# Side-chain replacements in a nanobody against a putative esterase

The target was a putative esterase from Bifidobacteriaceae.

Target sequence: MMIGVEPIAFHVDGGTRGPLTLRGTKYLPEHFDEHGKAPVALLFHGFGGNRIDFSGFMVQMARELAERGLVAVTYDRAGHGESDGSFYDTTVTGDVSDALQVAEAVRNLPGCDPDNLHLAGLSLGAVIATWTAPRLAVQPRSIALCSIAASYADEIRGGHLQGCSLSMLDDLGYFDFMGVAMGRAMIDDATASDPYAQAWGFVGRAKFVHGTKDFIPIEYARRYRDVYGERMDLLEIKGGDHGFGNVEHRRIVMQGVGEFISSQAI

Starting nanobody, numbered sequentially along the chain: QLQLVESGGGLVQAGGSLRLSCTASGSTWSMGWFRQGPGKEREFVASIYISSGIIYYADSVKGRFTISRDNAKNTLYLQMNSLKSEDTAVYYCAALYYVSKDRTKLHWGKGTRVTVSS

Folding the sequences together gives this model.
């Protein structure tokens, strides 16, 4: 199967962050017809990551979807990877504002069906997908949510992020995330937000995928039943970790997500 | 088609109270309140899931606003206490409802204006 792989850029109004260029990758199915109406998926990476991350997870998912006939798009969020902006200014609310603009550009790409949009995300990218979906004027048909990091707000309220104390903000003026500085904007944004409340209003179907050995307790995924009711499906990966760092687990995840999104694209 | 009728908006002094109502023409699965201030994007205020009774509030209104429902009247209420100037907005009722077992729709009311004077 020959998947087309092409660079793409998105120009967004970043509000107080000014205009931003966000850089991404477009994955095209074999025999792609730019005059056709292919279903399209937009994929969101995790906190502090990029459009390839986590050990190729984003690439594997994009290729899985393209092998199923979708146009798949990944991009680096503002302040991440090769995109404009500063990680120092990163917030979930800002990422969602950017995602709304990217989604509109993506659904209107040549050869894409603007009424057949799907969203997928890993970790914090899954949170972004759940907030973005109900805010689009024409909602995506489906969303797929891997290792959803809905715990981020509780962690920040408790003074931690990914197991590290936020007290370093007082000492250094920034949170040091593996050599990249994060500012207080993320803290303020998280403490003002309830990720489950912000997901209200999506009318399509949602598939969650979660490992039973993820450092994020699976209960955070299960709580989305309150939001989606019977429109939610949950695939539990026994022994799976946060990034599904096992060949067999990755195969199950990609097949499960691919089958789900393909079924909603018909 | 589902119809939503909001009422109860008006002018109120800071520190005061107001109660909004939203009557639905049929059964709903979940209802909520949203608001849009001058020059701002529409934002979540509160929601309730009808069968489970689960309620969510935006952090900015917790402790001041109370969402409730009269099941006999298909009416959603928002009791707004300790009002602040930043609560000035058009308030929208919204509902999620089933059109079939597998299909849900979202419907918005036309809104009711709340103005909080300082």
């Amino acid at each position: 199967m020959m998947i087309g792989v092409e660079p793409i850029a998105f120009h967004v109004d970043g509000g107080t962050r000014g205009p931003l260029t966000l850089r991404g990758t477009k994955y095209l199915p074999e025999h792609f017809d730019e005059h056709g109406k292919a279903p399209v998926a937009l994929l969101f990476h995790g906190f502090g990551g990029n459009r390839i991350d986590f050990s190729g997870f984003m690439v594997q998912m994009a290729r899985e979807l393209a092998e199923r006939g979708l146009v798949a798009v990944t991009y680096d969020r503002a302040g991440h990877g090769e995109s404009d902006g500063s990680f120092y200014d990163t917030t979930v609310t800002g990422d969602v504002s950017d995602a709304l603009q990217v989604a509109e550009a993506v659904r209107n790409l040549p050869g894409c069906d603007p009424d057949n949009l799907h969203l997928a995300g890993l970790s914090l990218g899954a949170v972004i997908a759940t907030w973005t979906a109900p805010r689009l004027a024409v909602q995506p048909r489906s969303i797929a949510l891997c290792s959803i990091a809905a715990s981020y707000a509780d962690e920040i309220r408790g003074g931690h992020l990914q197991g590290c104390s936020l007290s370093m903000l007082d000492d250094l003026g920034y949170f040091d995330f593996m050599g990249v500085a994060m500012g207080r904007a993320m803290i303020d944004d998280a403490t003002a937000s309830d990720p489950y409340a912000q997901a209200w209003g999506f009318v399509g179907r949602a598939k969650f995928v979660h490992g039973t050995k993820d450092f994020i307790p699976i209960e955070y995924a299960r709580r989305y039943r309150d939001v989606y009711g019977e429109r939610m499906d949950l695939l539990e990966i026994k022994g799976g970790d946060h990034g599904f760092g096992n060949v067999e687990h990755r195969r199950i995840v990609m097949q499960g997500v691919g089958e789900f999104i393909s079924s909603q694209a018909i | 088609q589902l119809q939503l009728v909001e009422s109860g908006g008006g002018l109120v002094q800071a520190g005061g109270s107001l109660r909004l109502s939203c009557t639905a023409s049929g059964s709903t699965w979940s209802m909520g309140w949203f608001r849009q201030g001058p020059g701002k994007e529409r934002e979540f205020v509160a929601s309730i899931y009808i069968s489970s009774g689960i309620i969510y509030y935006a952090d900015s209104v917790k402790g001041r606003f109370t969402i409730s429902r009269d099941n006999a009247k298909n009416t959603l209420y928002l009791q707004m206490n300790s009002l602040k100037s930043e609560d000035t907005a058009v308030y929208y009722c919204a509902a999620l409802y089933y059109v079939s077992k597998d299909r849900t729709k979202l419907h918005w009311g036309k809104g009711t204006r709340v103005t909080v004077s300082s």

All structures and binding effects described here were predicted by computer, not measured in a laboratory.

## Round 1: serine 30 to threonine, leucine 96 to glycine, leucine 106 to phenylalanine

These replacements sharply decreased predicted affinity, so the starting design was kept. Originally, binder Ser30 hydrogen-bonded to target Trp200, and both leucines lay against that tryptophan, with Leu96 also touching target Gly201. The variant could not be placed reliably. Removing one side chain and enlarging others may have spoiled the fit around the tryptophan.

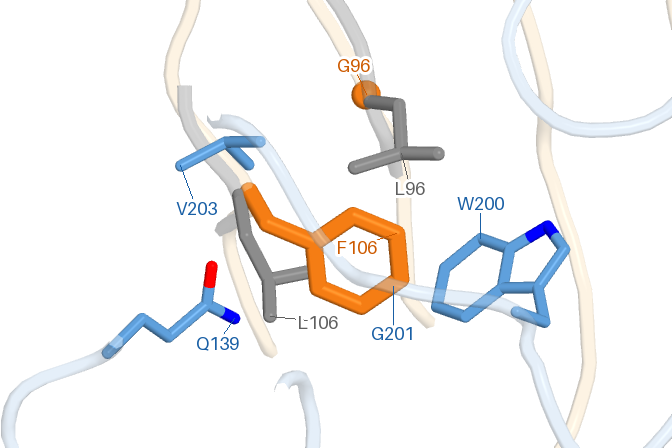
Leucine 106 to phenylalanine and leucine 96 to glycine on the earlier pose, with old side chains gray, new ones orange and target residues, including Trp200 and Gly201, blue. These views use one predicted model apiece and draw its polar contacts as dashes; some don't hold up in repeat predictions, and the text doesn't count them.

## Round 2: tryptophan 29 to tyrosine, leucine 96 to glutamine, lysine 105 to arginine

This variant ranked better and became the best design so far. In the binder's first binding loop, Trp29 had rested against target Val227, Tyr228 and Gly229; tyrosine instead hydrogen-bonded to the backbone of target Asp226, Val227 and Gly229.

In the third binding loop, Gln96 kept leucine's contacts and added a hydrogen bond to the backbone of target Phe202, which a hydrocarbon side chain cannot do. Binder Arg105, like lysine, only grazed target Val203. Nearby, binder Asp102 met target Arg205, and binder Thr104 formed a backbone-to-backbone hydrogen bond with target Val203. No single replacement could be credited.

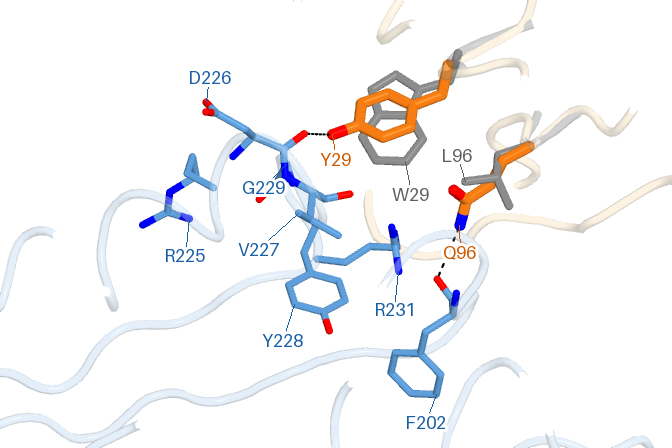
Tryptophan 29 to tyrosine and leucine 96 to glutamine, with target Phe202, Asp226, Val227 and Gly229.

## Round 3: tyrosine 29 to tryptophan

Restoring tryptophan increased predicted affinity, and it was carried forward with Gln96 and Arg105. Of tyrosine's hydrogen bonds, only that to target Val227 remained, but the larger ring lay against target Gly229. Binder Ser30 and Tyr98 also gained contact with target Trp200 and Arg231, respectively. A broad aromatic surface may matter more here than extra hydrogen bonds.

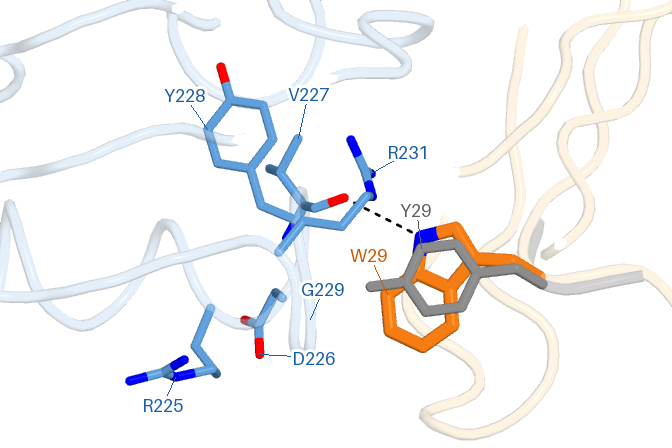
Tyrosine 29 to tryptophan, with target Asp226, Val227, Tyr228 and Gly229.

## Round 4: threonine 104 to valine

The valine variant was expected to be a weaker binder and was set aside. Valine touched target Val203 and Arg231, but threonine's backbone hydrogen bond to Val203 was gone. Although binder Gln96 gained packing against target Trp200, it and binder Trp29 lost their hydrogen bonds to the target backbone, and binder Tyr98 left target Arg231. Even this similarly sized side chain seemed to shift the wider interface.

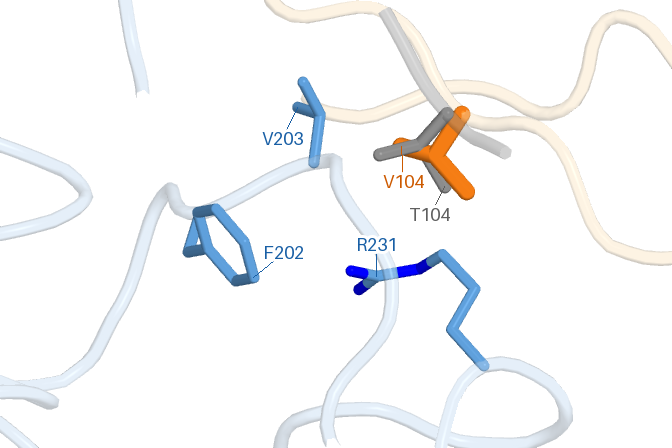
Threonine 104 to valine, with target Phe202, Val203 and Arg231.

## Round 5: methionine 31 to tyrosine, threonine 104 to leucine

Together, these replacements were predicted to stabilize the complex, and both entered the best design so far. Binder Met31 had hardly reached target Trp200, whereas Tyr31 hydrogen-bonded to it through its own backbone. Binder Leu104 traded threonine's backbone bond for packing against target Val203 and still touched target Arg231. Binder Asp59 regained a salt bridge to target Arg157, while binder Tyr98 and Asp102 lost their contacts with target Arg231 and Arg205.

Valine had touched the same residues as leucine, so the gain may have come from leucine's longer reach, from Tyr31, or from both.

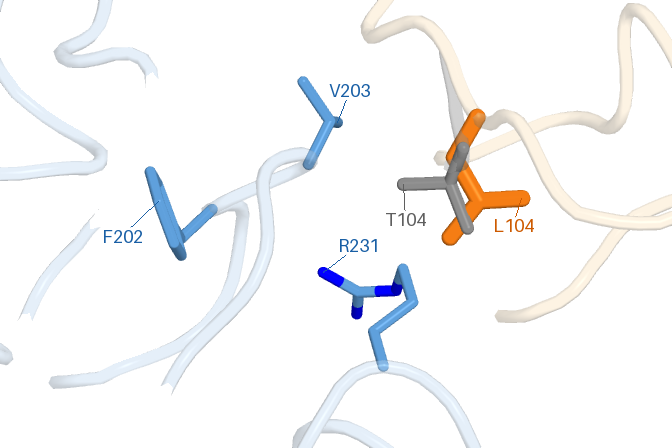
Threonine 104 to leucine, with target Phe202, Val203 and Arg231.

## Round 6: tyrosine 49 to phenylalanine, tyrosine 56 to asparagine, arginine 105 to aspartate

The combination ranked far worse and was dropped. Flanking the binder's second binding loop, Tyr49 had touched target Trp200 and Val227, and Tyr56 had covered target Asp194, Tyr196 and Ala197. No dependable complex emerged. Losing the ring at position 56 was a plausible cause, though the missing hydroxyl at 49 or reversed charge at 105 could have contributed.

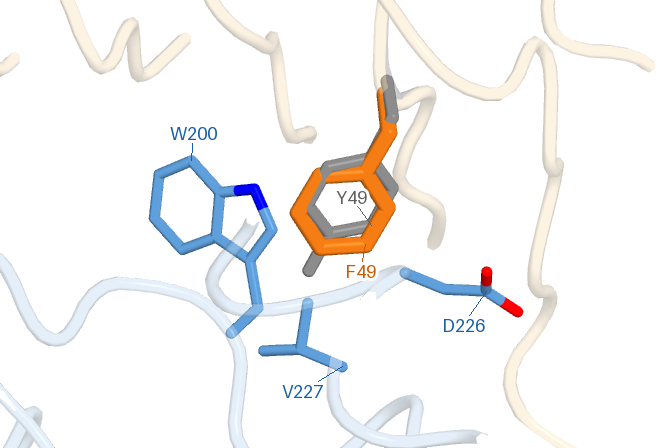
Tyrosine 49 to phenylalanine on the earlier pose, with target Trp200, Asp226 and Val227.

## Round 7: tryptophan 29 to tyrosine, glutamine 96 to isoleucine, leucine 106 to tryptophan

Predicted affinity decreased greatly, leaving the best design so far unchanged. The variant's position on the target was uncertain. Isoleucine could not supply glutamine's hydrogen bond to target Phe202, and binder Trp106 may have crowded target Trp200. Binder Tyr29 had already ranked below tryptophan, though it had allowed a well-defined complex.

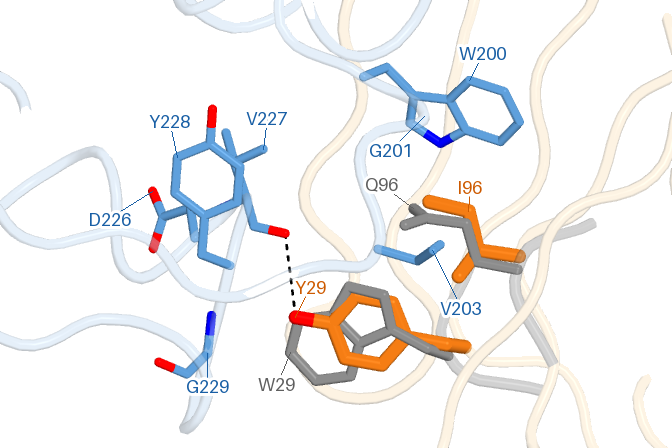
Tryptophan 29 to tyrosine and glutamine 96 to isoleucine, with target Trp200, Gly201, Val227 and Gly229.

## Round 8: serine 30 to asparagine, glycine 32 to tyrosine

This pair was predicted to destabilize the complex severely and was not kept. Binder Ser30 had hydrogen-bonded to target Trp200, with binder Gly32 just at the edge of contact. The variant had no trustworthy binding arrangement, perhaps because larger side chains took up space the tryptophan needed.

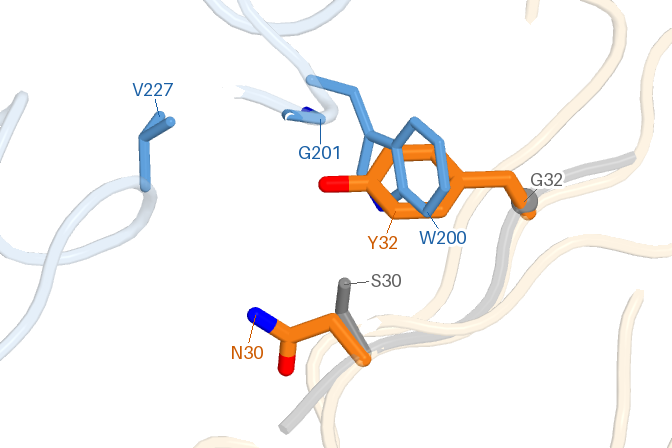
Serine 30 to asparagine and glycine 32 to tyrosine on the earlier pose, with target Trp200, Gly201 and Val227.

## Round 9: serine 47 to valine, alanine 94 to tryptophan, glutamine 96 to methionine

A much weaker binder was expected from these replacements, and they were discarded. All the original residues had touched target Trp200, but the new contacts could not be assigned. Added bulk at binder positions 47 and 94 may have blocked that ring, and methionine lacked the amide that had bonded to target Phe202.

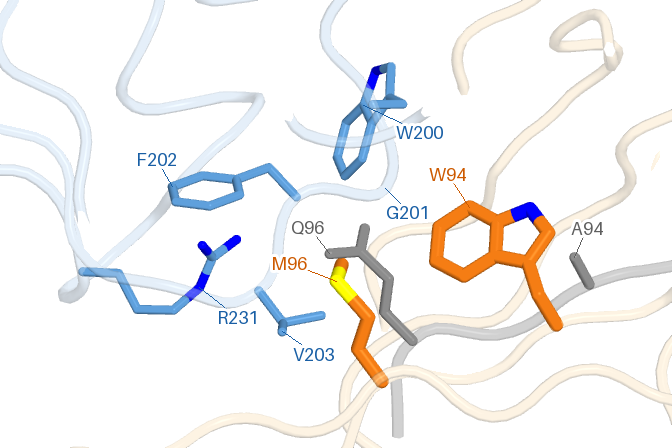
Glutamine 96 to methionine and alanine 94 to tryptophan, with target Trp200, Gly201 and Phe202.

## Round 10: alanine 94 to leucine

Leucine ranked far worse, so alanine stayed. At the base of the binder's third binding loop, alanine's methyl group had met target Trp200. Enlarging it was enough to leave no convincing complex. Since both residues are hydrophobic, size was the likely problem.

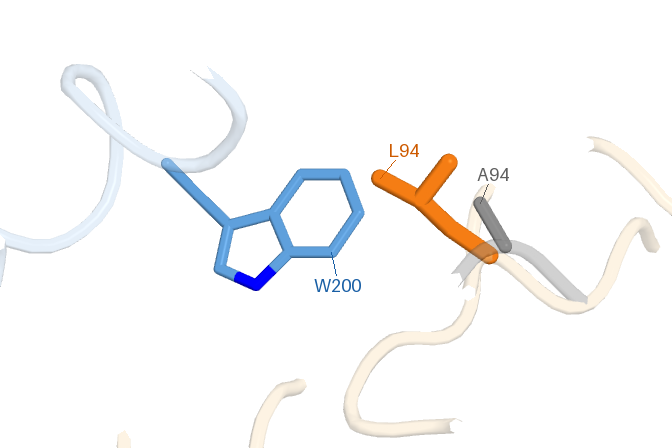
Alanine 94 to leucine on the earlier pose, with target Trp200.

## Round 11: serine 30 to tyrosine, tyrosine 56 to tryptophan

A large decrease in predicted affinity ruled this variant out. Its binding geometry was unresolved. Tyrosine probably could not copy binder Ser30's close hydrogen bond to target Trp200, and a wider ring at binder position 56 may have fitted poorly against target Tyr196 and Ala197.

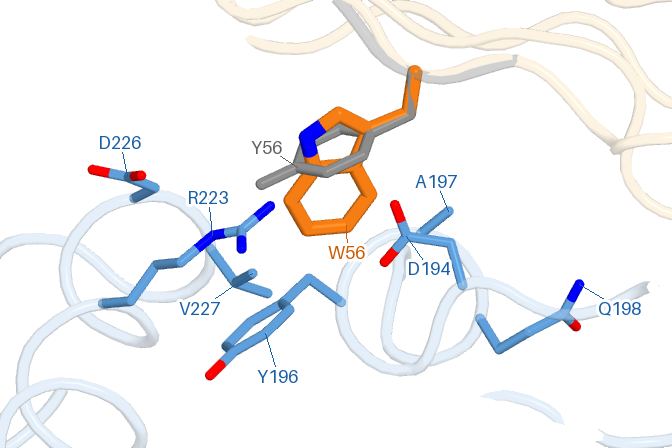
Tyrosine 56 to tryptophan on the earlier pose, with target Asp194, Tyr196 and Ala197.

## Round 12: tryptophan 29 to arginine, tyrosine 31 to methionine, leucine 104 to valine

These replacements were predicted to destabilize the complex strongly, and none was retained. No reliable placement was found. Binder Met31 and Val104 had been compatible with a defined complex in round 4, which cast suspicion on Arg29. It put a flexible, charged chain where a flat ring had covered target Gly229.

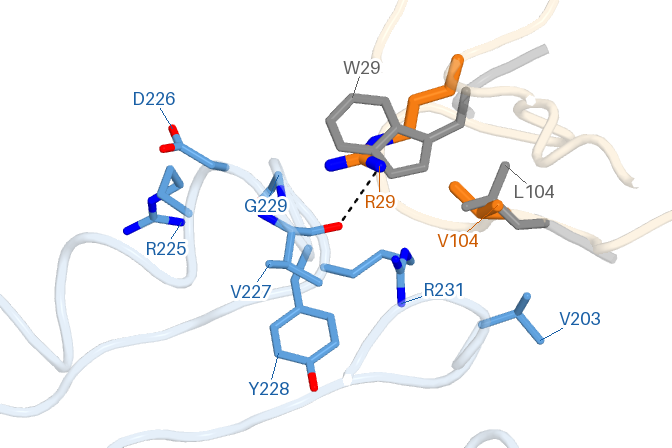
Tryptophan 29 to arginine and leucine 104 to valine, with target Val203, Val227, Gly229 and Arg231.

## Round 13: tryptophan 29 to leucine, glycine 32 to leucine

With both leucines, the nanobody was expected to be a far weaker binder and was set aside. The modelled complex was too uncertain to interpret. Binder Leu29 could not make tryptophan's hydrogen bond to target Val227, and binder Leu32 may have intruded on target Trp200.

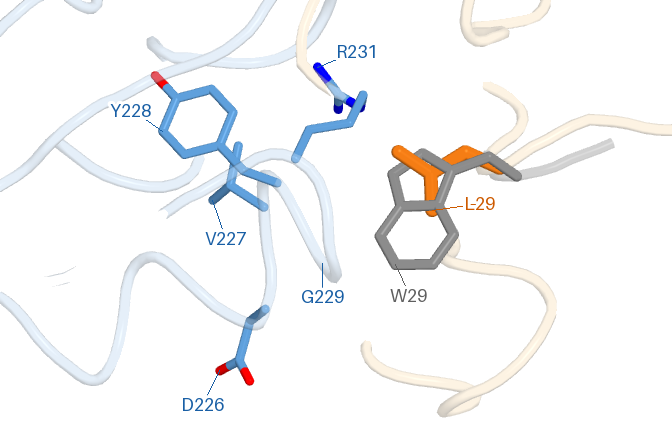
Tryptophan 29 to leucine on the earlier pose, with target Val227, Tyr228 and Gly229.

## Round 14: tyrosine 31 to leucine, serine 47 to threonine, tyrosine 56 to arginine

This variant ranked far worse than the best design so far and was dropped. Binder Leu31 lost the backbone hydrogen bond to target Trp200, while Thr47 preserved serine's contact with that ring. Binder Arg56 still lay against target Tyr196 and Ala197 and formed a salt bridge with target Asp194. Elsewhere, binder Tyr49 reached target Asp226, and binder Asp59 left target Ala192. The new charge pair apparently could not offset the other changes; exposed salt bridges often add little because water competes for both partners.

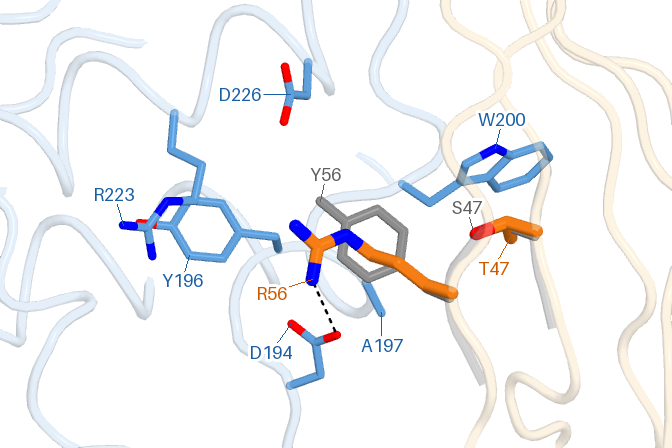
Tyrosine 56 to arginine and serine 47 to threonine, with target Asp194, Tyr196, Ala197 and Trp200.

## Round 15: tryptophan 29 to phenylalanine, glycine 32 to tyrosine, alanine 95 to methionine

Predicted affinity decreased steeply, and the replacements were rejected. The variant had no clear binding mode. Phenylalanine lacked the ring nitrogen available to binder Trp29 for bonding to target Val227. Binder Gly32 and Ala95 had only brushed target Trp200, but bulky replacements may have distorted its surroundings.

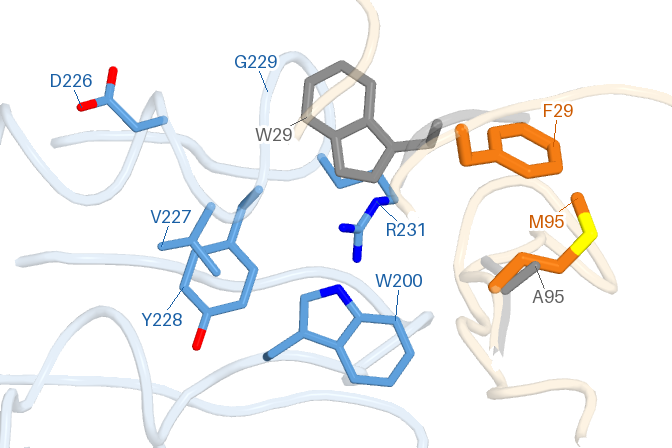
Tryptophan 29 to phenylalanine and alanine 95 to methionine on the earlier pose, with target Trp200, Val227 and Gly229.

## Round 16: tyrosine 31 to tryptophan, alanine 94 to valine, arginine 105 to phenylalanine

The set ranked much worse and was not carried forward. Binder Tyr31 and Ala94 had both engaged target Trp200, whereas binder Arg105 was peripheral. The new contacts could not be modelled with confidence. Crowding at position 94 would agree with round 10, although valine was not tested alone.

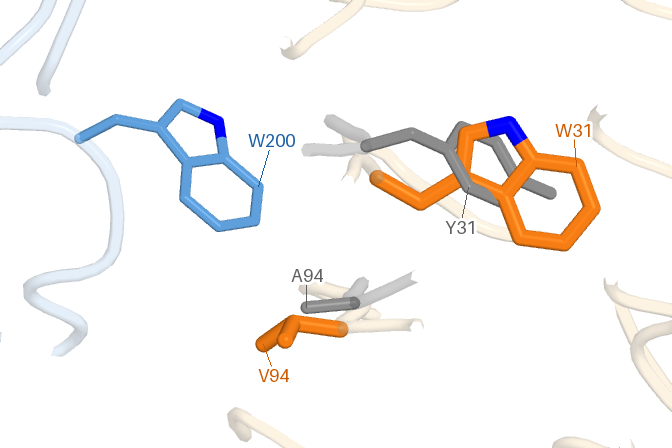
Alanine 94 to valine and tyrosine 31 to tryptophan, with target Trp200.

## The best design overall

The round 5 design was the best overall, with a confidently predicted interface, and it ranked far better than the start. It carried methionine 31 to tyrosine, leucine 96 to glutamine, threonine 104 to leucine and lysine 105 to arginine.

Final sequence: QLQLVESGGGLVQAGGSLRLSCTASGSTWSYGWFRQGPGKEREFVASIYISSGIIYYADSVKGRFTISRDNAKNTLYLQMNSLKSEDTAVYYCAAQYYVSKDRLRLHWGKGTRVTVSS

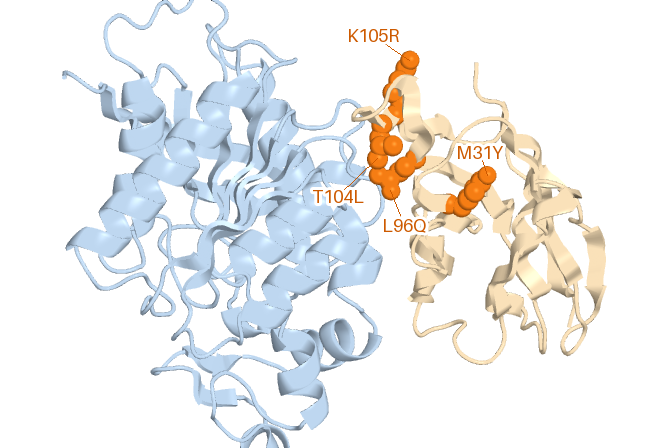
The whole final complex, with the target pale blue, the binder pale orange and side chains that differ from the start as orange spheres.

## What this target wants from a binder

The predictions favored a close-fitting pocket around target Trp200. Small binder residues Ser30, Ser47 and Ala94 lined it alongside the larger Phe34, Tyr49, Gln96 and Leu106, with hydrogen bonds from Ser30 and the Tyr31 backbone. The amide of Gln96 also reached the backbone of target Phe202.

Around that pocket, they favored tryptophan at binder position 29, against target Val227 and Gly229, and tyrosine at 56, across target Asp194, Tyr196 and Ala197. The best design also paired binder Asp59 with target Arg157 and set binder Leu104, introduced together with Tyr31, against target Val203 and Arg231.

The clearest thing to avoid was extra bulk at binder position 94. Valine at 104 also ranked below threonine, and tyrosine at 29 below tryptophan. Enlarging binder Ser30 or Gly32, or replacing Tyr56, always accompanied large losses in predicted affinity, although those changes were tried only alongside others.